Target, primosomal replication protein N from a Burkholderiales bacterium: MLGATGFLPADPDRGNSSRMLGNVNRVQMNATLIERTALRFTPAGIPVIEAQLQHLSDTVEAGTSRRLDFPFAVIAIGGTARQLASERLGCELALSGFLAPRSRRSTRLLVHVLEFSRVDAPAEASAIRNDEKARTE

Starting minibinder, 75 residues: SFMTVKELFEEIEKFRKKLLNGEEVSPEEIAKYEKVIDEDGNVFFPWYDENGELKVLDEDNKELKEGYPVRPLLP

The two are predicted to dock like this:
């Protein structure tokens, strides 16, 4: 499980104050919530959470179909952290945020979740039905 | 100057009480305790856990002992 290692939100104010024209750094993804830490709080009382998400999609790149199936780490702070802490594991989220290194010199990237919503379709029910279809062959 | 993790906790608790009492704090005060360093320059993070207990964790979420020397990264 990912913890609160060198992982303070790199700069919660930077997310807000870094909105400059011409400097786009935005990520939009659907992903399944696989695991998350318990909420932790900065000395100032700001909630922080880390989570592992899984992305699955089919896409076309240069005329070739590609299946993307990979885990990735996210962080959320403040109200978004509280919201993420209340979500059920296994649910599908539509999120937006930005990329930043895990630490100043790391090559590992982390998605900072600015906002998300639950995808309305029951992901759990859909997964069960897919498994049942596969078994009925 | 360096202090122990225990002494750091005492400072953070005073700071937290100031905030809870509605006293004004500067952005510098808010930032002061977000990161601490040891004598070798390794960076650590104080956190309240879900039970309200204060801990200092390294990047691998290993807890520092109360006697370990640290100082706030910012003065």
């Amino acid at each position: 499980m990912l913890g609160a290692t060198g992982f303070l939100p790199a700069d919660p104010d930077r997310g807000n104050s870094s909105r400059m024209l011409g400097n786009v750094n935005r990520v939009q993804m659907n992903a399944t919530l696989i695991e998350r830490t318990a909420l932790r709080f900065t000395p100032a009382g700001i909630p922080v959470i880390e989570a592992q998400l899984q992305h699955l999609s089919d896409t076309v790149e240069a005329g070739t179909s590609r299946r993307l199936d990979f885990p990735f780490a996210v962080i959320a702070i403040g109200g978004t952290a509280r919201q993420l802490a209340s979500e059920r594991l296994g649910c599908e989220l539509a999120l937006s945020g930005f990329l930043a290194p895990r630490s100043r010199r790391s090559t590992r990237l982390l998605v900072h979740v600015l906002e998300f919503s639950r995808v309305d379709a029951p992901a759990e029910a859909s997964a069960i039905r897919n498994d049942e279809k596969a078994r009925t062959e | 100057s360096f202090m122990t993790v225990k002494e750091l906790f005492e400072e953070i608790e005073k700071f937290r009480k100031k905030l809870l009492n509605g006293e004004e704090v500067s952005p510098e005060e808010i930032a002061k305790y977000e990161k601490v360093i040891d004598e070798d320059g390794n960076v650590f993070f104080p956190w309240y856990d879900e039970n309200g207990e204060l801990k200092v964790l390294d990047e691998d979420n290993k807890e520092l002992k109360e006697g370990y020397p640290v100082r706030p990264l910012l003065p």

The target site comprised a strand and turn spanning Thr37 to Gly45, nearby Glu50, and an arginine-rich loop from Arg102 to Arg108. Initially, the binder's first two helices surrounded target Pro43 and Ala44, and its second strand paired with target Phe41. All structures and effects on binding were computational judgments from modelled interfaces, not measurements.

## Candidate 1: D58N

Binder Asp58, in the third strand, only grazed target Thr5. As a result of D58N, predicted affinity rose, and this became the working design. Asn58 made no lasting contact, the binder shifted, and its Pro46 left target Pro43. These contacts did not explain the gain.

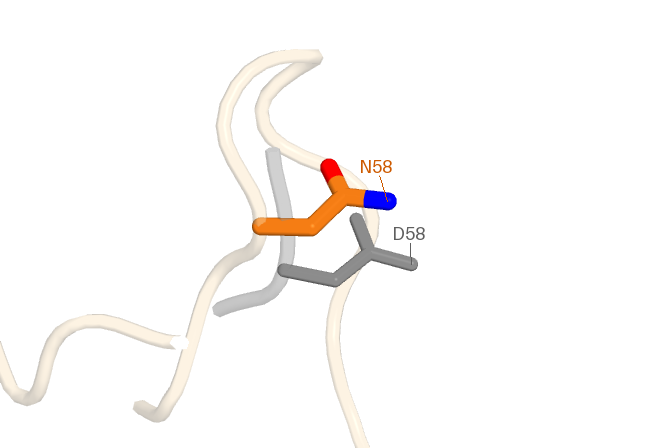
D58N, with no target residue close enough to draw; close-ups show old side chains in gray, new ones in orange and target residues in blue. These views use one predicted model apiece and draw its polar contacts as dashes; the text counts only contacts that most of the models share.

## Candidate 2: K35E

Binder Lys35, in the first strand, had no stable target contact. K35E probably tightened binding in the model and was carried forward. Glu35 hydrogen-bonded to target Ser103, while binder Val43 and Phe45 settled against the same loop. Removing a positive charge near its arginines may have eased the approach.

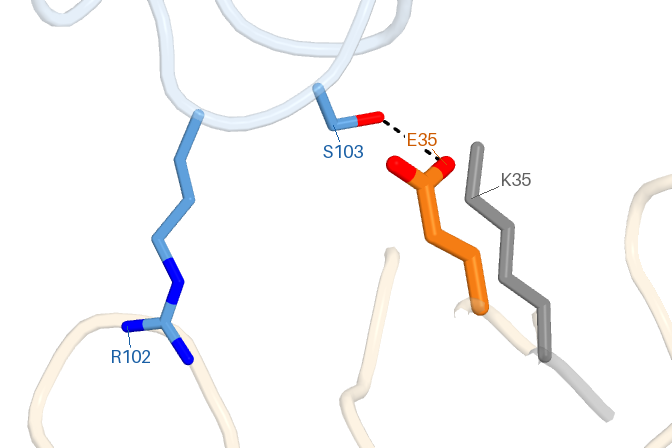
K35E with target Arg102 and Ser103.

## Candidate 3: A31E

Binder Ala31, in the second helix, did not engage the target. In terms of predicted binding, A31E was neither a gain nor a loss, and it was not retained. Glu31 likewise found no partner.

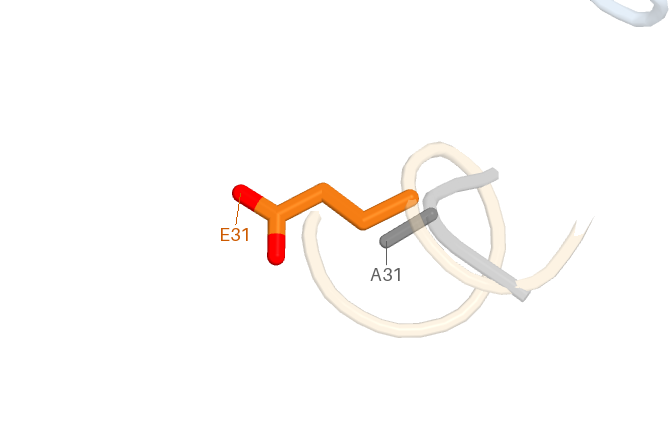
A31E, with no target residue close enough to draw.

## Candidate 4: V43D

Binder Val43, in the second strand, rested against target Ser103 and Arg105. The V43D variant matched the working design in computed affinity and was set aside. Asp43 formed a salt bridge with Arg105 but left Ser103, apparently trading one useful contact for another.

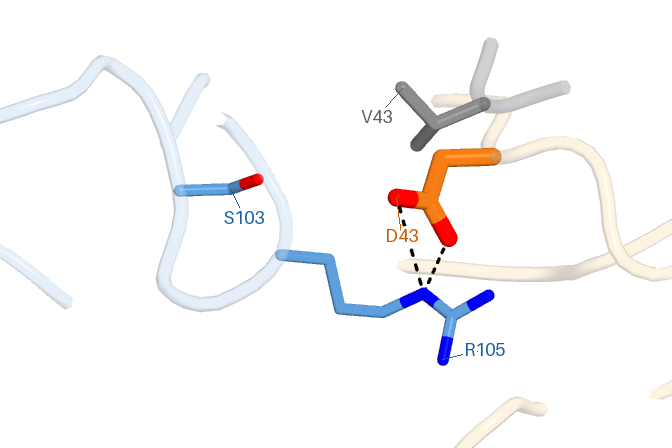
V43D with target Ser103 and Arg105.

## Candidate 5: E35L

Binder Glu35 touched and hydrogen-bonded to target Ser103. E35L was predicted to be affinity-neutral, so Glu35 stayed. Leu35 had no lasting contact, although binder Glu59 gained a salt bridge with target Arg108. The earlier benefit may have owed more to removing lysine than to adding a hydrogen bond.

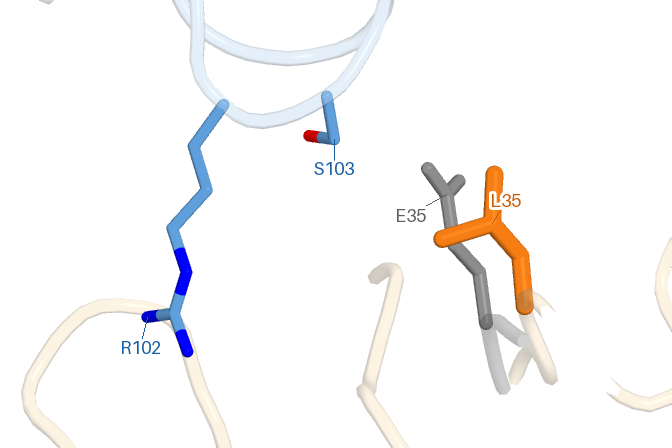
E35L with target Arg102 and Ser103.

## Candidate 6: R16I, W47F, N61R, L73Y

Binder Arg16, in the first helix, hydrogen-bonded to the target Ala44 backbone, and Trp47, in the second strand, lay against target Arg40, Thr42, Val48 and Arg102. In the binder's loops, Asn61 hydrogen-bonded to target Arg40 and Glu50, and Leu73 touched Arg105.

These changes caused a large loss of predicted affinity and were discarded. Ile16 only brushed Pro43, Phe47 kept just Arg40, Arg61 disengaged, and Tyr73 made a backbone hydrogen bond to Arg104. Binder Phe15 and Leu19 also left the target turn. Losing the Asn61 hydrogen bonds plausibly contributed, but no change could be blamed individually.

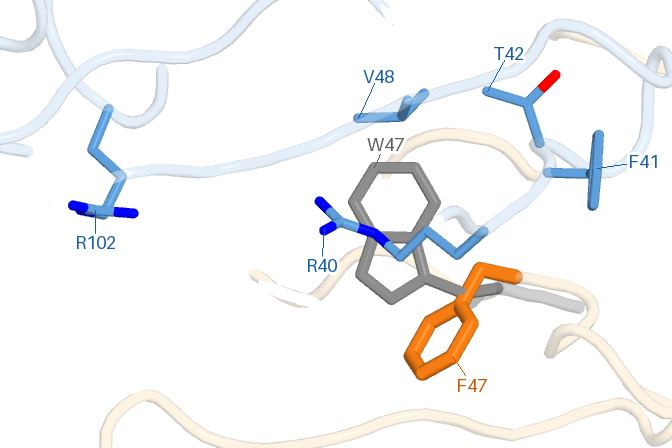
W47F with target Arg40, Phe41, Thr42, Val48 and Arg102.

## Candidate 7: L19F

Binder Leu19, in the first helix, sat against target Ala44. L19F probably left binding just as tight in the model and was not adopted. Phe19 only skimmed Ala44, which binder Phe15 no longer touched, suggesting that extra bulk offered nothing here.

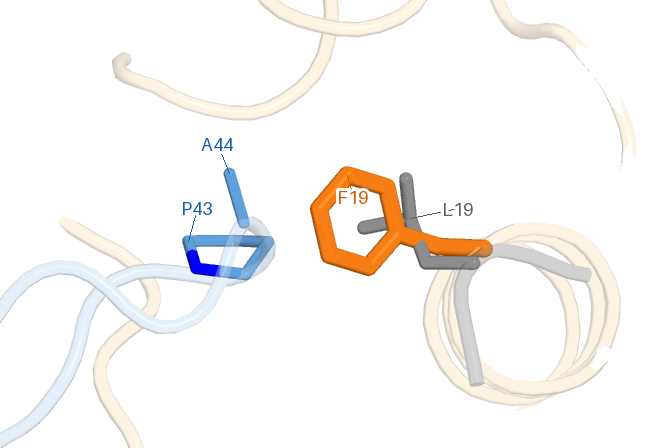
L19F with target Pro43 and Ala44.

## Candidate 8: E24K, Y33F, W47S, L73D

Binder Glu24 occupied a loop with no stable target contact, and Tyr33, in the second helix, touched target Pro43. Trp47 covered target Arg40, Thr42, Val48 and Arg102, while Leu73 met Arg105.

In predicted binding, the combination improved on the working design and replaced it. Lys24 remained uninvolved, Phe33 kept Pro43, and Ser47 retained only Arg40. Asp73 formed salt bridges with Arg104 and Arg105 and a backbone hydrogen bond to Arg104, and binder Ile37 reached Arg105. A better fit to the basic loop was a plausible cause, though no change was isolated.

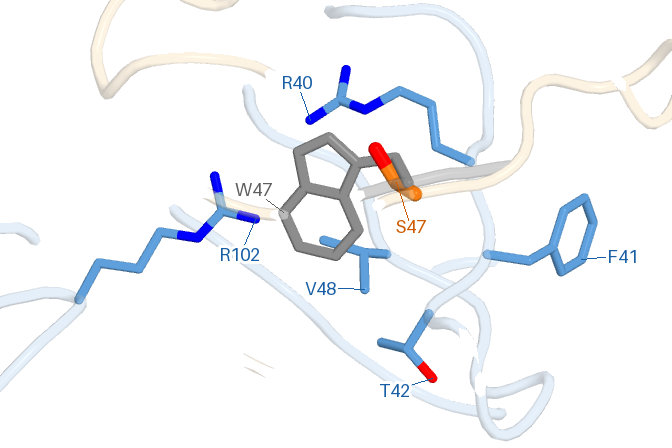
W47S with target Arg40, Phe41, Thr42, Val48 and Arg102.

## Candidate 9: L57Q

Binder Leu57, in the third strand, leaned on target Arg40. The L57Q variant had comparable computed affinity and was not kept. Gln57 made only glancing contact with Arg40, suggesting that close nonpolar contact here was dispensable.

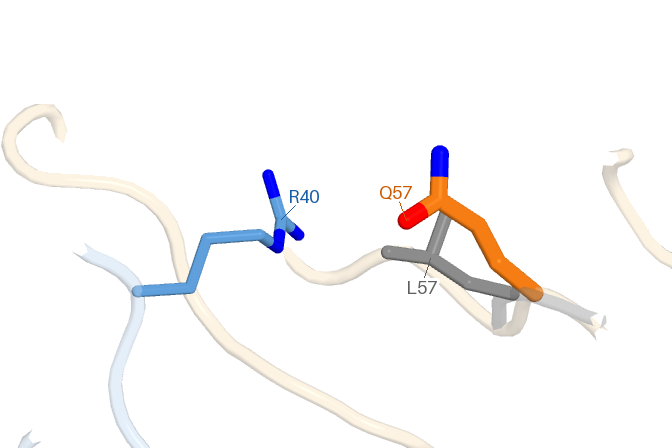
L57Q with target Arg40.

## Candidate 10: S47D

Binder Ser47 touched target Arg40. S47D was classed as neutral for predicted affinity, and Ser47 remained. Asp47 added contact with target Phe41 and a salt bridge with Arg102. The cost of stripping water from the carboxylate may have offset these additions.

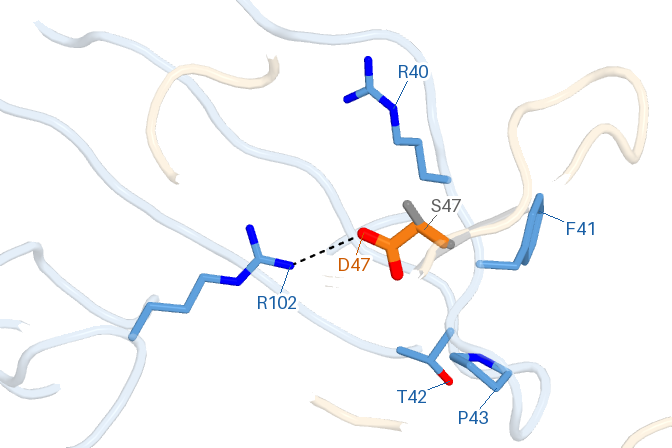
S47D with target Arg40 to Pro43 and Arg102.

## Candidate 11: F33L

Binder Phe33 rested on target Pro43. Predicted affinity was neither gained nor lost through F33L, which was not retained. Leu33 preserved the contact, so a nonpolar surface seemed sufficient without an aromatic ring.

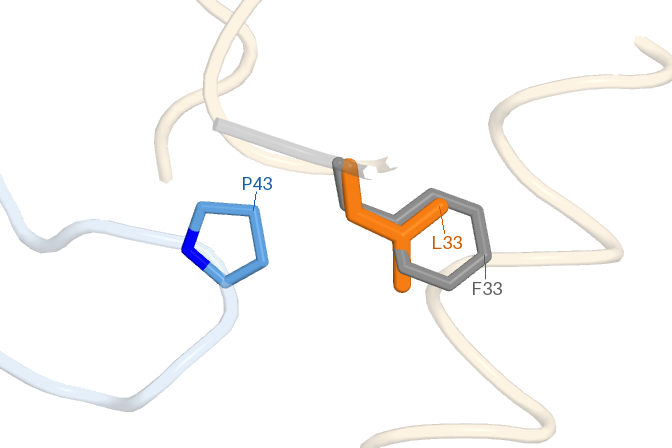
F33L with target Pro43, the old binder laid onto the new pose.

## Candidate 12: F15T, R16E, I30F, Y48N

In the binder's helices, Phe15 touched target Pro43, Arg16 hydrogen-bonded to the Pro43 and Ala44 backbone, and Ile30 grazed Ala44. Tyr48, in the second strand, touched Pro43 and paired with the target Phe41 backbone.

Together, the changes probably weakened binding in the model, and they were dropped. Phe30 reached Pro43 and Ala44, but Thr15 disengaged, Glu16 only brushed Pro43, and Asn48 kept just the backbone pairing. Binder Ile12 and Leu19 also lost contact. Erosion of the nonpolar pocket around the turn was a likely collective cause.

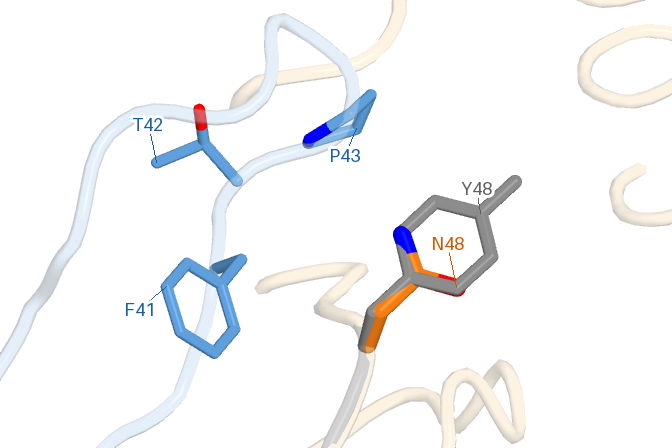
Y48N with target Phe41, Thr42 and Pro43.

## Candidate 13: N61F

Binder Asn61 hydrogen-bonded to target Arg40 and Glu50. For predicted binding, N61F was a step backward and was rejected. Phe61 lay against target Thr37 and Glu50 without those bonds. An amide can both donate and accept hydrogen bonds, which probably suited this oppositely charged pair better than a ring did.

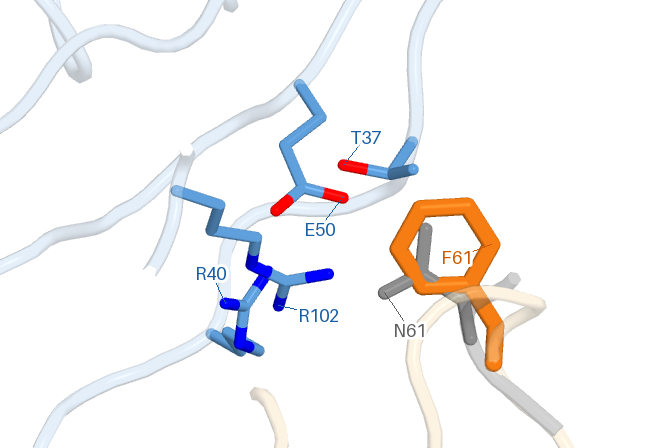
N61F with target Thr37, Arg40, Glu50 and Arg102.

## Candidate 14: R16Q

Binder Arg16 hydrogen-bonded to the backbone of target Pro43 and Ala44. The R16Q variant equalled the working design in computed affinity and was not taken forward. Gln16 scarcely reached Pro43, implying that those bonds contributed little.

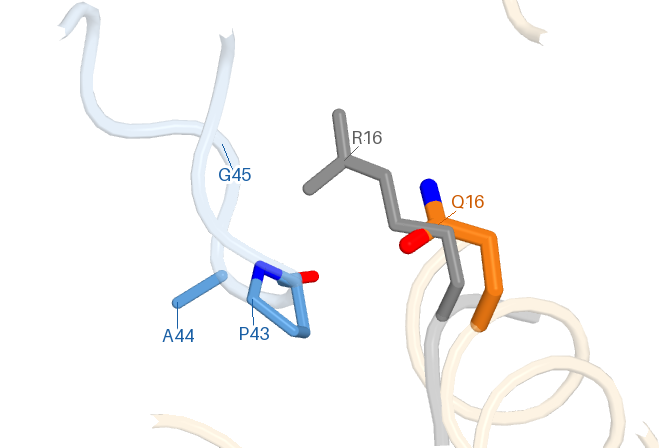
R16Q with target Pro43, Ala44 and Gly45.

## Candidate 15: F45E

Binder Phe45, in the second strand, lay against target Arg102 and Ser103. F45E was predicted to be strongly affinity-reducing and was discarded. Glu45 formed a salt bridge with target Arg40 but came close to the like-charged target Glu50. Binder Glu35 also lost its hydrogen bond to Ser103, and Leu57 left Arg40. Repulsion and lost ring contacts probably outweighed the new bridge.

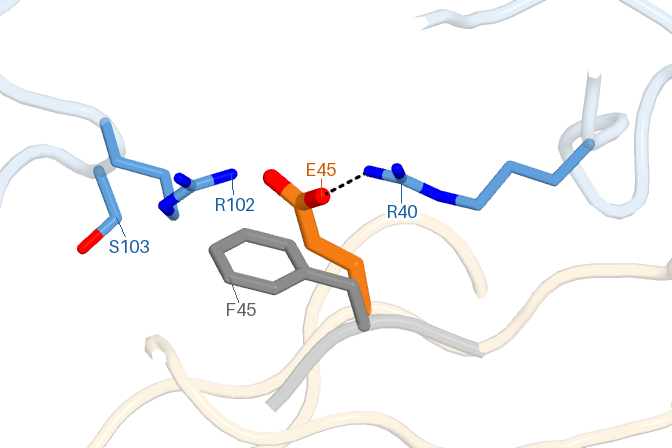
F45E with target Arg40, Arg102 and Ser103.

## Candidate 16: V43G

Binder Val43 contacted target Ser103 and Arg105. As a result of V43G, predicted affinity fell, so Val43 stayed. Gly43 touched neither residue. Since aspartate had been tolerated, the position seemed to need a side chain reaching the loop, and glycine may also have loosened the strand.

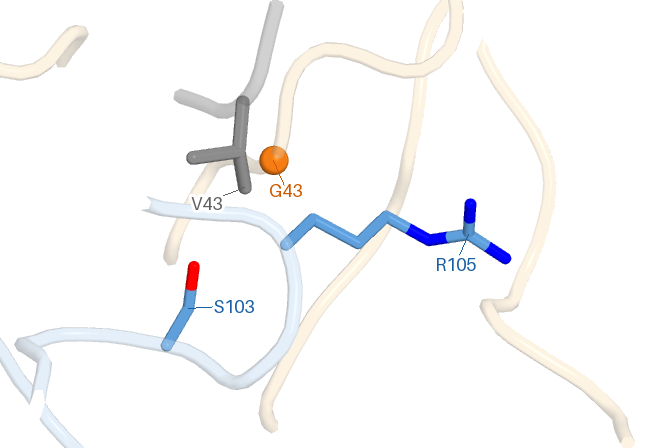
V43G with target Ser103 and Arg105.

## Candidate 17: D73S

Binder Asp73 formed salt bridges with target Arg104 and Arg105 and a backbone hydrogen bond to Arg104. D73S probably left modelled binding unchanged and was not adopted. Ser73 lost the bridges but touched Arg105 and made a backbone hydrogen bond to it. The charge therefore appeared dispensable, and was unlikely to explain the gain in candidate 8 alone.

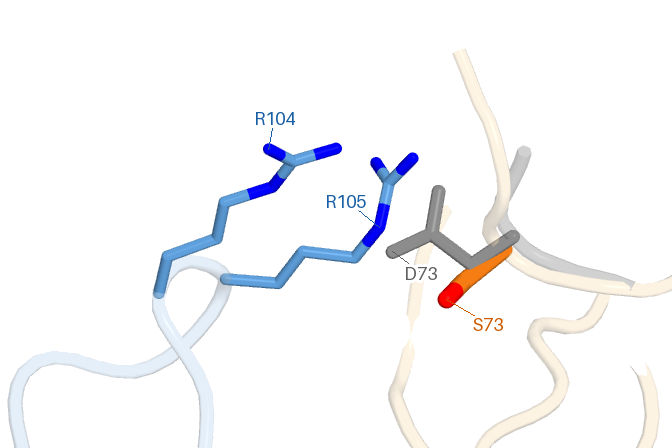
D73S with target Arg104 and Arg105.

## Final design and target preferences

Candidate 8 was best overall, carrying E24K, Y33F, K35E, W47S, D58N and L73D. Its interface was modelled with confidence, and its predicted binding was far better than that of the starting design.

Final sequence: SFMTVKELFEEIEKFRKKLLNGEKVSPEEIAKFEEVIDEDGNVFFPSYDENGELKVLNEDNKELKEGYPVRPDLP

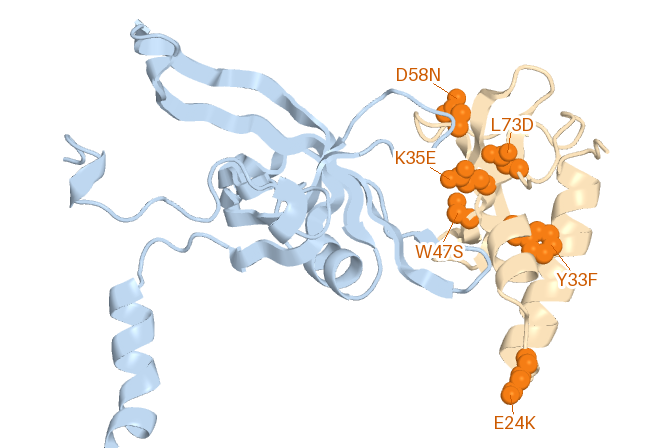
The final complex, with the target in pale blue, the binder in pale orange and side chains differing from the start as orange spheres.

The predictions favored a largely nonpolar pocket around target Pro43 and Ala44, built from binder Ile12, Phe15, Leu19, Phe33 and Tyr48, with Tyr48 also pairing with the target Phe41 backbone. Leucine served equally at position 33, and Arg16 was replaceable by glutamine.

The clearest preferences from single changes were for binder Phe45 against target Arg102 and Ser103, a side chain such as valine or aspartate at position 43 against Arg105, and Asn61 bridging target Arg40 and Glu50. Near the basic loop, glutamate or leucine was preferred to lysine at binder position 35, while serine and aspartate both suited positions 47 and 73.

Added salt bridges did not reliably improve predicted binding. The models argued against an acid at binder position 45, glycine at 43, phenylalanine at 61, and combined changes that stripped the pocket around target Pro43.